The starting design was a helical minibinder of 74 residues, set against a nuclear transport factor 2 family protein from Pseudomonadota.

Starting design: SRMIRKLRQVARDLNLTEEQEQELVAAYEKAKRENPGLPLPEIALKGAQEFPENMSQEDKLDVYAAVVEFAFLN

Target: MNTQELIDPVINWHKSLEDSDYNLLYELLDEEFTFFSPVVHRPKDKHMGFIYLIAASKAFLNAEDFRYVREIKSNHNAMLEFNCEIDGIEVNGIDTFKWNDEMKFTEMKVYLRPQKSLQVIQQEMEKHLTNPQIWR

In silico complex, binder last:
């Protein structure tokens, strides 16, 4: 077990995104991890959630001004509000997390506003999920 | 074939209809005929994108992600 599993996982979440470190991202997820996408009804297990998270990270890395603007953490829960713009459409959302005593995420759920943001993120997800260059 | 068996499994795991399953397989076969030089995982993604219009966009994303999982990462 490496020492990064004992660090506040939100810190490593930020690092994984900043560095595009998908190995770190995967190690942050508990085996019982559940992902709730804002654009797909079915909850995702660790493996499918990971794929969705990679595609989402590509969408936000391509945005001009992605940034987290508010972070609230308490008792192994976090709410990370973010803003960006994609194709002229405002995207404002909240990444919510729960984690266990092993400092691994057991849940991530994403909320988005305004209404048009859901459509543009759905389009971005399709673009990145179907791009073989990402998955090679 | 192994790819077709996997695609049928994806359709069943996502609770797609039998018609949707058959349409996914047919889209793969068409993509394979049209792209003989592409690797099979890329053909599977192309087939999934040309998938029939009677599937919701939400279900399409799930199919794309499942194809990524079994064809590229496994």
């Amino acid at each position: 077990m490496n020492t990064q599993e004992l660090i506040d996982p939100v810190i490593n979440w930020h690092k994984s995104l900043e560095d595009s470190d998908y190995n770190l991202l995967y190690e942050l997820l508990d085996e019982e991890f559940t992902f709730f996408s804002p654009v797909v009804h079915r909850p995702k297990d660790k493996h499918m959630g990971f794929i969705y998270l990679i595609a989402a990270s590509k969408a936000f890395l391509n945005a001009e001004d992605f940034r987290y603007v508010r972070e609230i953490k308490s008792n192994h829960n976090a709410m990370l509000e973010f803003n960006c713009e994609i194709d002229g459409i405002e995207v404002n959302g909240i990444d919510t997390f729960k984690w266990n005593d092993e400092m691994k995420f057991t849940e991530m759920k994403v909320y988005l506003r305004p209404q048009k943001s859901l459509q543009v993120i759905q389009q971005e997800m399709e673009k990145h999920l179907t791009n073989p260059q990402i998955w090679r | 074939s192994r790819m077709i068996r996997k695609l049928r499994q994806v359709a069943r795991d996502l609770n797609l209809t039998e018609e949707q399953e058959q349409e996914l397989v047919a889209a793969y076969e068409k993509a394979k005929r049209e792209n003989p030089g592409l690797p099979l995982p890329e053909i599977a993604l192309k087939g999934a994108q040309e998938f029939p219009e009677n599937m919701s966009q939400e279900d399409k994303l799930d199919v794309y992600a499942a194809v990524v999982e079994f064809a590229f990462l496994n």

Nothing was measured in the laboratory: all structures and effects on binding are computational predictions.

The binder's helix 4 supplied most of the interface. Near its beginning, E58, D59 and D62 faced a target loop carrying H41, R42 and K44, while the binder's L61 nestled among target V40, M125, E126 and L129. Farther along, V68, F72 and L73 covered a nonpolar surface formed by target I51, P132 and W135. Helix 3 lay beside target T130, P132 and R136, and helix 1 touched target R42.

Each mutant was built on the best design so far, called the template. Residues belong to the binder unless marked as the target's.

The first mutant was L45Q+Q57K+V68F. L45 had rested on target T130 and P132, Q57 had hydrogen-bonded to target E126, and V68 had touched target I51 and W135. It ranked worse than the starting design. K57 formed a salt bridge with target E126 and F68 spread over more surface, but the binder shifted, losing its polar links to target R136 and, from Q49, to target T130. The larger ring may have displaced it.

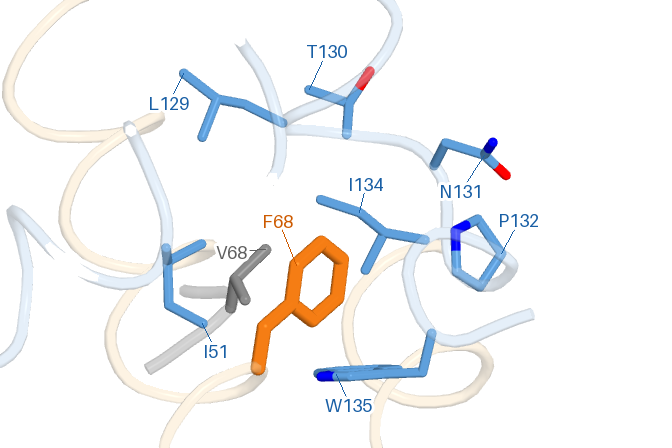
V68F, with the old side chain in gray, the new one in orange and target residues, including I51, P132 and W135, in blue. The close-ups each come from a single predicted structure, whose polar contacts are dashed; the text counts only contacts that most of the models share.

In L14E+E42D+D59E, the changes fell on L14, whose backbone hydrogen-bonded to target R42, and on acids paired with target R136 and R42, respectively. The ranking was essentially unchanged, and the template was kept. D42 preserved its salt bridge. E59 and D62 lost theirs to target R42 while E14 gained one, which perhaps compensated.

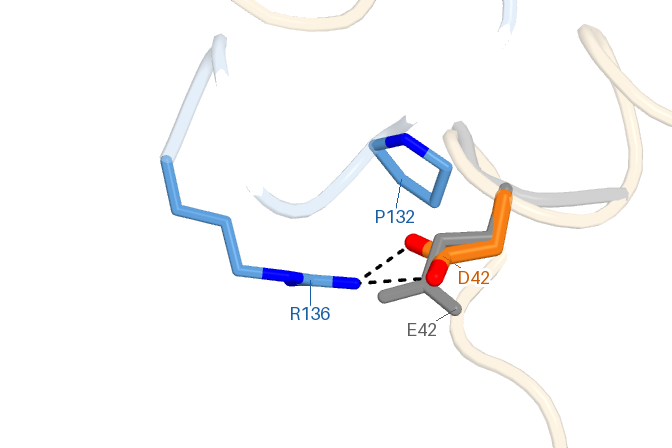
E42D beside target P132 and R136.

Next came D62N+A66I+L73N. D62 had paired with target R42 and K44 and hydrogen-bonded to target Y52; A66 had grazed target M48, and L73 had leaned on target I51. The calculation strongly disfavored this mutant and gave no reliable placement for it. Asparagine resembles aspartate in shape but cannot form salt bridges, a plausible cost, though the other changes may share the blame.

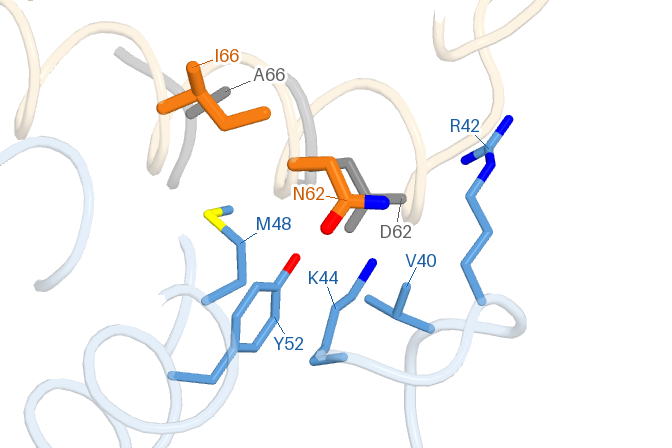
D62N and A66I laid onto the template's pose, near target R42, K44, M48 and Y52.

E58R+D59N+Y64L+L73V ran the length of helix 4. E58 had hydrogen-bonded to the backbone of target H41, D59 had paired with target R42, Y64 had covered target E126, L129 and T130, and L73 had met target I51. Predicted binding was much weaker, with no trustworthy arrangement of the chains. Removing acids and adding arginine beside a positively charged loop probably contributed.

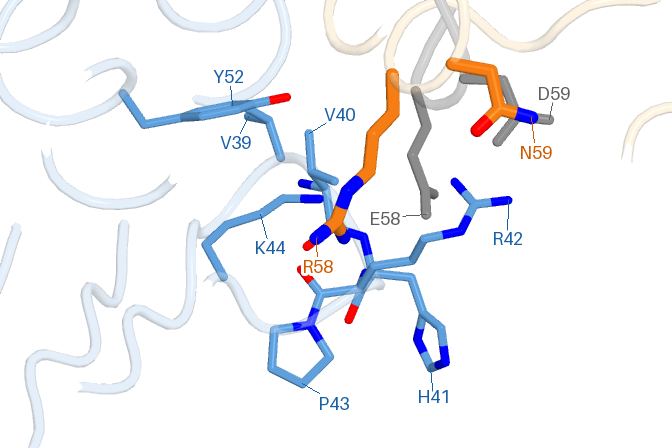
E58R and D59N laid onto the template's pose, by target H41, R42 and K44.

L61E+F72L+L73H replaced the leucine among target V40, M125 and L129, the ring against target P132 and W135, and the leucine on target I51. It ranked far worse, and its position on the target was uncertain. A likely problem was E61, since a charged group pays heavily for leaving water to lie among nonpolar side chains, particularly near an acid such as target E126.

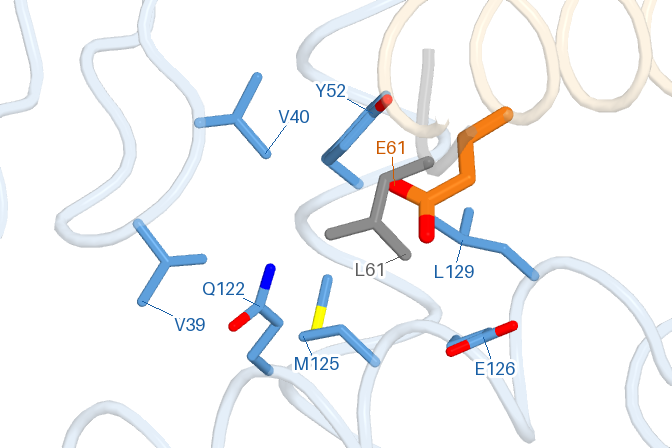
L61E with target V40, Y52, M125, E126 and L129.

L45K+V68S+E69L altered the contacts of L45 with target T130 and P132, V68 with target I51 and W135, and E69 with target M48 and I51. Together the changes were predicted to destabilize the complex greatly. The binder shifted, leaving K45 on target P132 and L69 on target I51, while S68 only brushed target W135. Small, polar serine seems a poor cover for this hydrophobic surface.

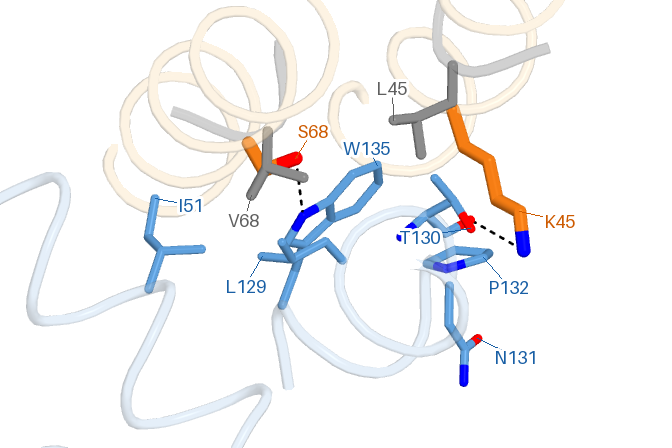
L45K and V68S near target I51, T130, P132 and W135.

Q49M+V68I+E69M revisited V68 and E69, both against target I51, and replaced a glutamine hydrogen-bonded to target T130. The calculation favored it, and it became the template. M49 still touched target T130, I68 reached target L129 as well as valine's old partners, and M69 added target H47. Nearby, L61 settled against target Y52, and A65 and A66 against target M48. Fuller nonpolar packing apparently outweighed the hydrogen bonds lost at positions 14, 49 and 64, although no single change can be credited.

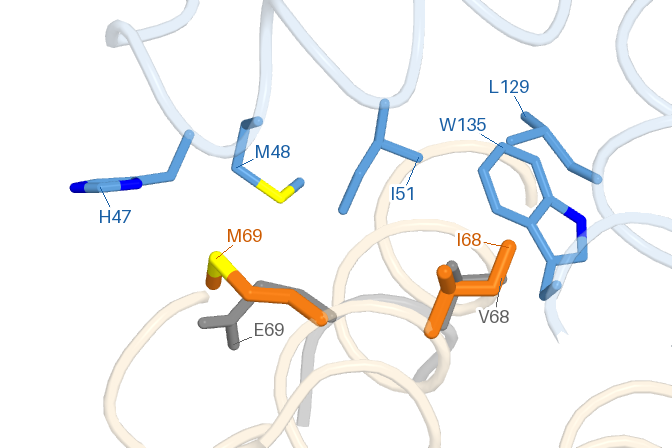
V68I and E69M with target H47, M48, I51, L129 and W135.

On this template, E42L+I68A+F72V changed the acid paired with target R136, the isoleucine on target I51, L129 and W135, and the ring on target P132 and W135. The mutant was predicted to bind far more weakly. The salt bridge disappeared, A68 retained only target W135, and V72 traded target P132 for target I51. The smaller side chains probably left the hydrophobic patch underfilled.

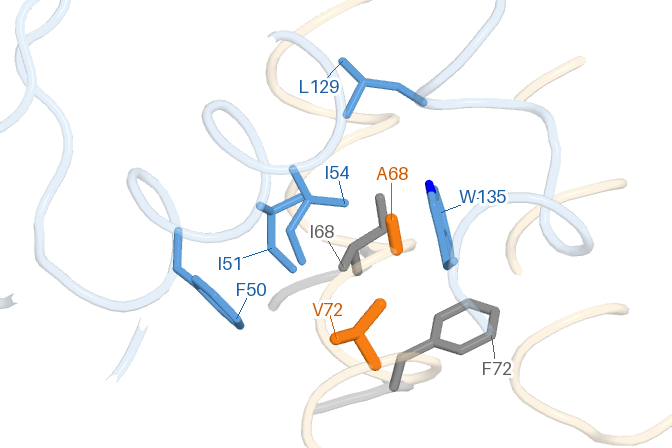
F72V and I68A near target I51, L129 and W135, with the old binder laid onto the new pose.

D13L+E42D+P52A+M69R combined changes at D13 and P52, neither in lasting contact with the target, with changes at E42, paired with target R136, and M69, against target H47, M48 and I51. It ranked better, and all four changes entered the template. L13 now brought helix 1 against target M48, from which A65 and A66 eased away. D42 kept the salt bridge, A52 stayed out of the interface, and R69 kept methionine's partners, presumably through the hydrocarbon part of its side chain. The new leucine contact is a plausible source of the gain, but it was not tested alone.

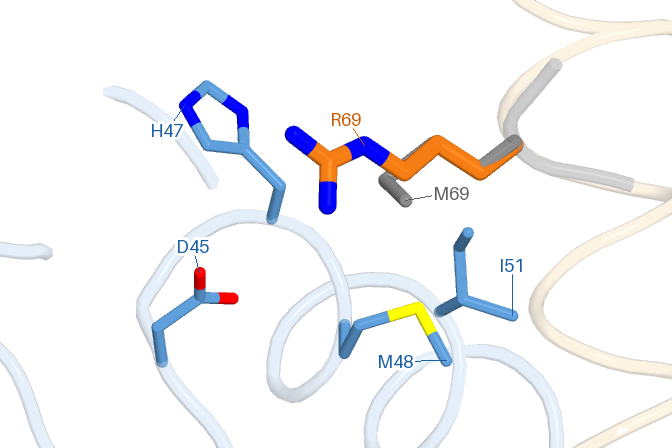
M69R beside target D45, H47, M48 and I51.

P39A+L61Y+D62Q+R69E followed. P39 had skimmed target R136, L61 had filled the site by target V40 and M125, D62 had held target K44 and Y52, and R69 had lain across target H47, M48 and I51. This mutant ranked far below the template and could not be placed with confidence. Tyrosine may have crowded the leucine's site, while glutamine removed the charge facing target K44.

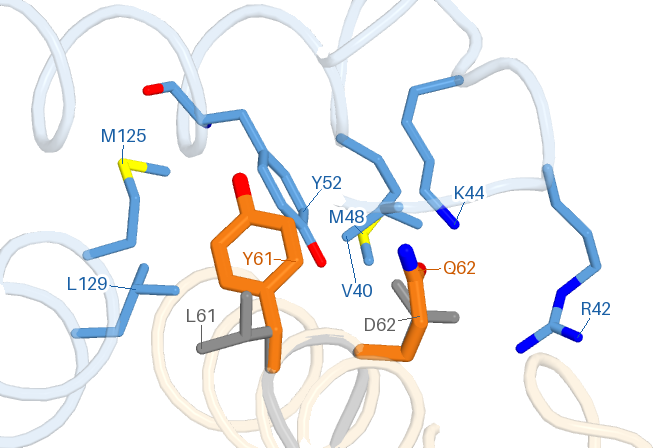
L61Y and D62Q laid onto the template's pose, among target V40, K44, Y52, M125 and L129.

L61V+Y64W+A65I redistributed bulk in the middle of helix 4, where L61 touched target V40, Y52, M125, E126 and L129, Y64 lay on target E126, L129 and T130, and A65 met target Y52. It was disfavored by the calculation. W64 kept tyrosine's partners and I65 gained neighbors, but V61 retained only target Y52, and D62 lost its hydrogen bonds to that residue. Extra bulk at 65 seemingly could not replace the reach of leucine at 61.

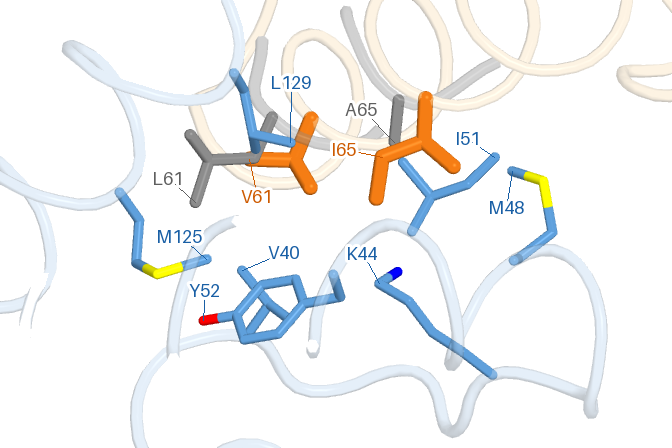
L61V and A65I with target V40, M48, I51, Y52, M125 and L129.

In E58S+D62Y+Y64W+I68W, the outgoing acids had engaged target H41, K44 and Y52, while Y64 and I68 had both rested on target L129. Much weaker binding was predicted, and no dependable pose emerged. Losing the acids while fitting large rings along one helix face may have spoiled both the charge match and the shape match.

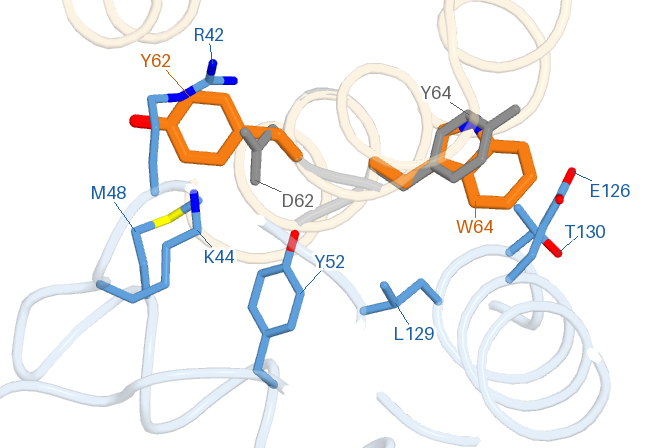
D62Y and Y64W laid onto the template's pose, near target K44, Y52, E126 and L129.

L45A+L61D+A66L changed the leucine on target T130 and P132, the leucine by target V40, M125 and L129, and an alanine at the edge of target M48. The set was predicted to destabilize the complex severely, leaving its geometry unresolved. As with L61E, an acid in a largely nonpolar site is a likely cause.

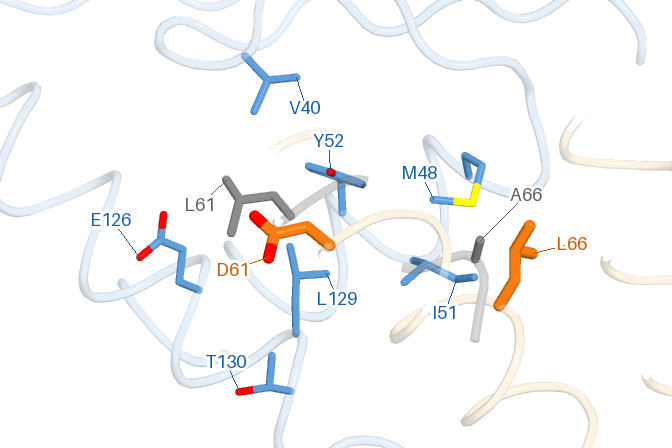
L61D and A66L with target V40, M48, Y52, E126 and L129.

The next mutant was D59Q+D62Q+A66M+I68Y. The aspartates had formed salt bridges with target R42 and K44, A66 had scarcely reached target M48, and I68 had sat on target I51, L129 and W135. It ranked far worse, with no convincing binding mode. Neutralizing the acids probably reduced attraction to the target's basic loop, and tyrosine may have been too large at 68.

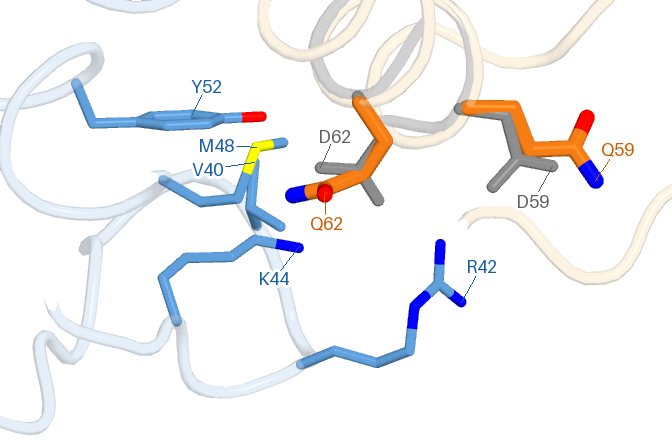
D62Q and D59Q laid onto the template's pose, facing target R42, K44 and Y52.

L13F+D42S+E58Q+Y64R spanned the interface, where L13 had touched target M48, D42 target R136, E58 target V40 and H41, and Y64 target E126, L129 and T130. The calculation heavily disfavored it. Without a reliable pose, contacts cannot explain why, though acids had again been removed from beside basic parts of the target.

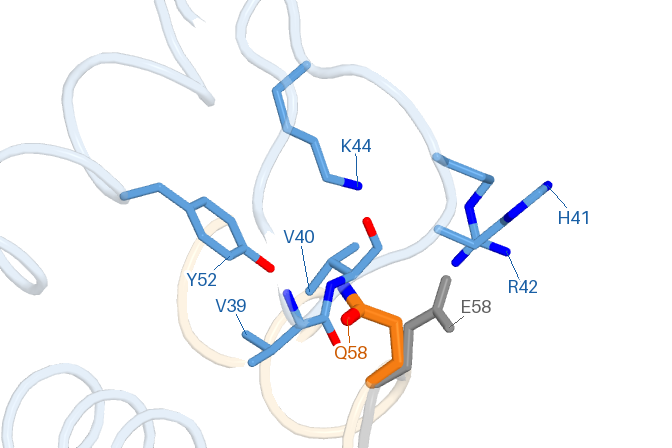
E58Q laid onto the template's pose, beside target V40, H41 and R42.

D42Q+D62L+A65I replaced the acids paired with target R136 and K44, along with the alanine against target Y52. This mutant was predicted to bind much more weakly. Both salt bridges vanished, although L62 found target V40 and R42, and I65 spread onto target M48, I51 and L129. L61 also lost its packing against target Y52. The added nonpolar contacts apparently did not make up for the missing charge pairs.

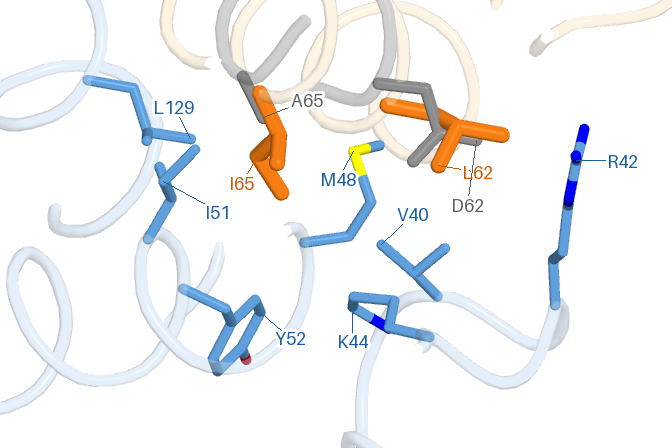
A65I and D62L among target V40, R42, K44, M48 and Y52.

In M49H+E58T+A65Y+R69V, M49 had met target T130, E58 target V40 and H41, A65 target Y52, and R69 target H47, M48 and I51. The combination ranked far worse. Y65 extended to target A55, M125, L129 and W135, and the binder shifted, separating Q57 from target Q122 and E126. A large ring in alanine's place may have pushed the helix out of position.

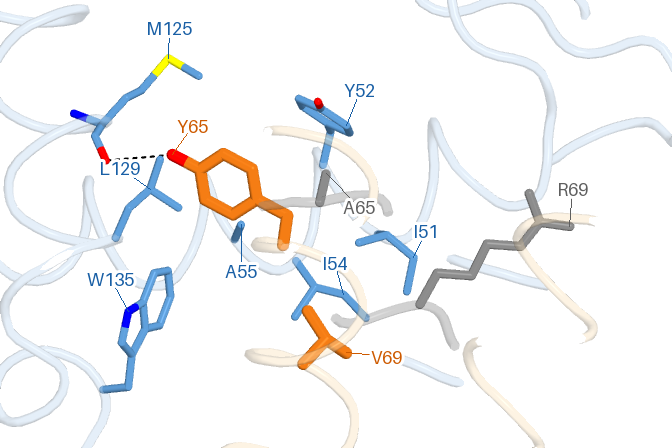
A65Y and R69V with target I51, Y52, I54, M125 and W135.

E58T+A65R+R69K+L73M changed the glutamate at target H41, the alanine at target Y52, and the arginine and leucine that shared target I51. It was strongly disfavored by the calculation. The binder adopted a different pose, with T58 hydrogen-bonded to target K58 and R65 to the backbone of target L129, while K69 and M73 made no consistent contact. Again, the original arrangement may have lacked room for a long side chain at 65.

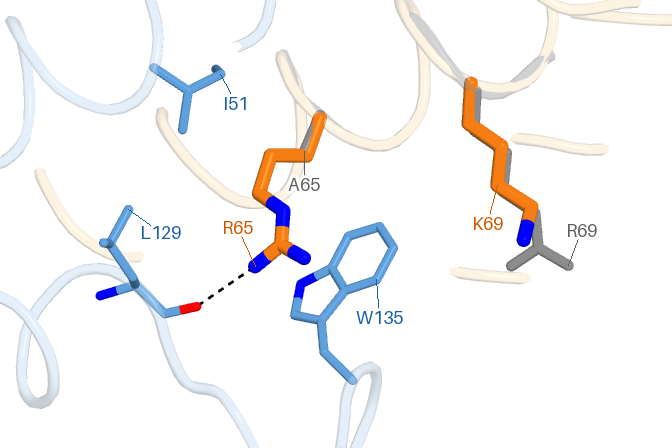
A65R and R69K near target I51, L129 and W135, with the old binder laid onto the new pose.

The best design overall was the template carrying D13L+E42D+Q49M+P52A+V68I+E69R relative to the start. It ranked far better than the starting design, and its interface was predicted with confidence.

Final design: SRMIRKLRQVARLLNLTEEQEQELVAAYEKAKRENPGLPLPDIALKGAMEFAENMSQEDKLDVYAAVIRFAFLN

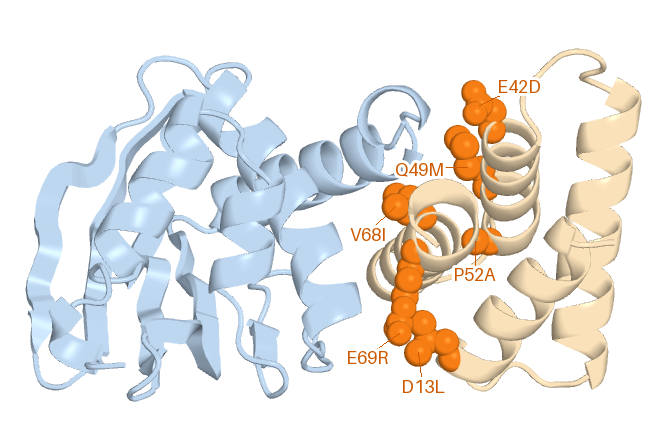
The final complex, with the target in pale blue, the binder in pale orange and side chains that differ from the start as orange spheres.

Because changes always came in groups, the preference at any one position is an inference. The predictions favor a binder whose helix 4 brings acids to the target's basic loop: E58 at the backbone of target H41, D59 at target R42, and D62 at target K44 and Y52. Beside them they favor closely fitted hydrophobic residues, with leucine at 61, tyrosine at 64, a small alanine at 65, a medium-sized branched residue such as isoleucine at 68, and F72 and L73 covering target P132, W135 and I51. Around the edge, the favored design has leucine at 13 against target M48, an acid at 42 for target R136, and nonpolar residues at 45 and 49 by target T130. Position 69 appears to suit methionine or arginine lying across target H47, M48 and I51.

The predictions argue against removing the acids at 58 and 62, placing an acid or a differently sized residue at 61, enlarging 65, or making 68 either very small or aromatic. Several mutants gained contacts at one position and still ranked worse, so added bulk seems useful only where it leaves the rest of helix 4 seated.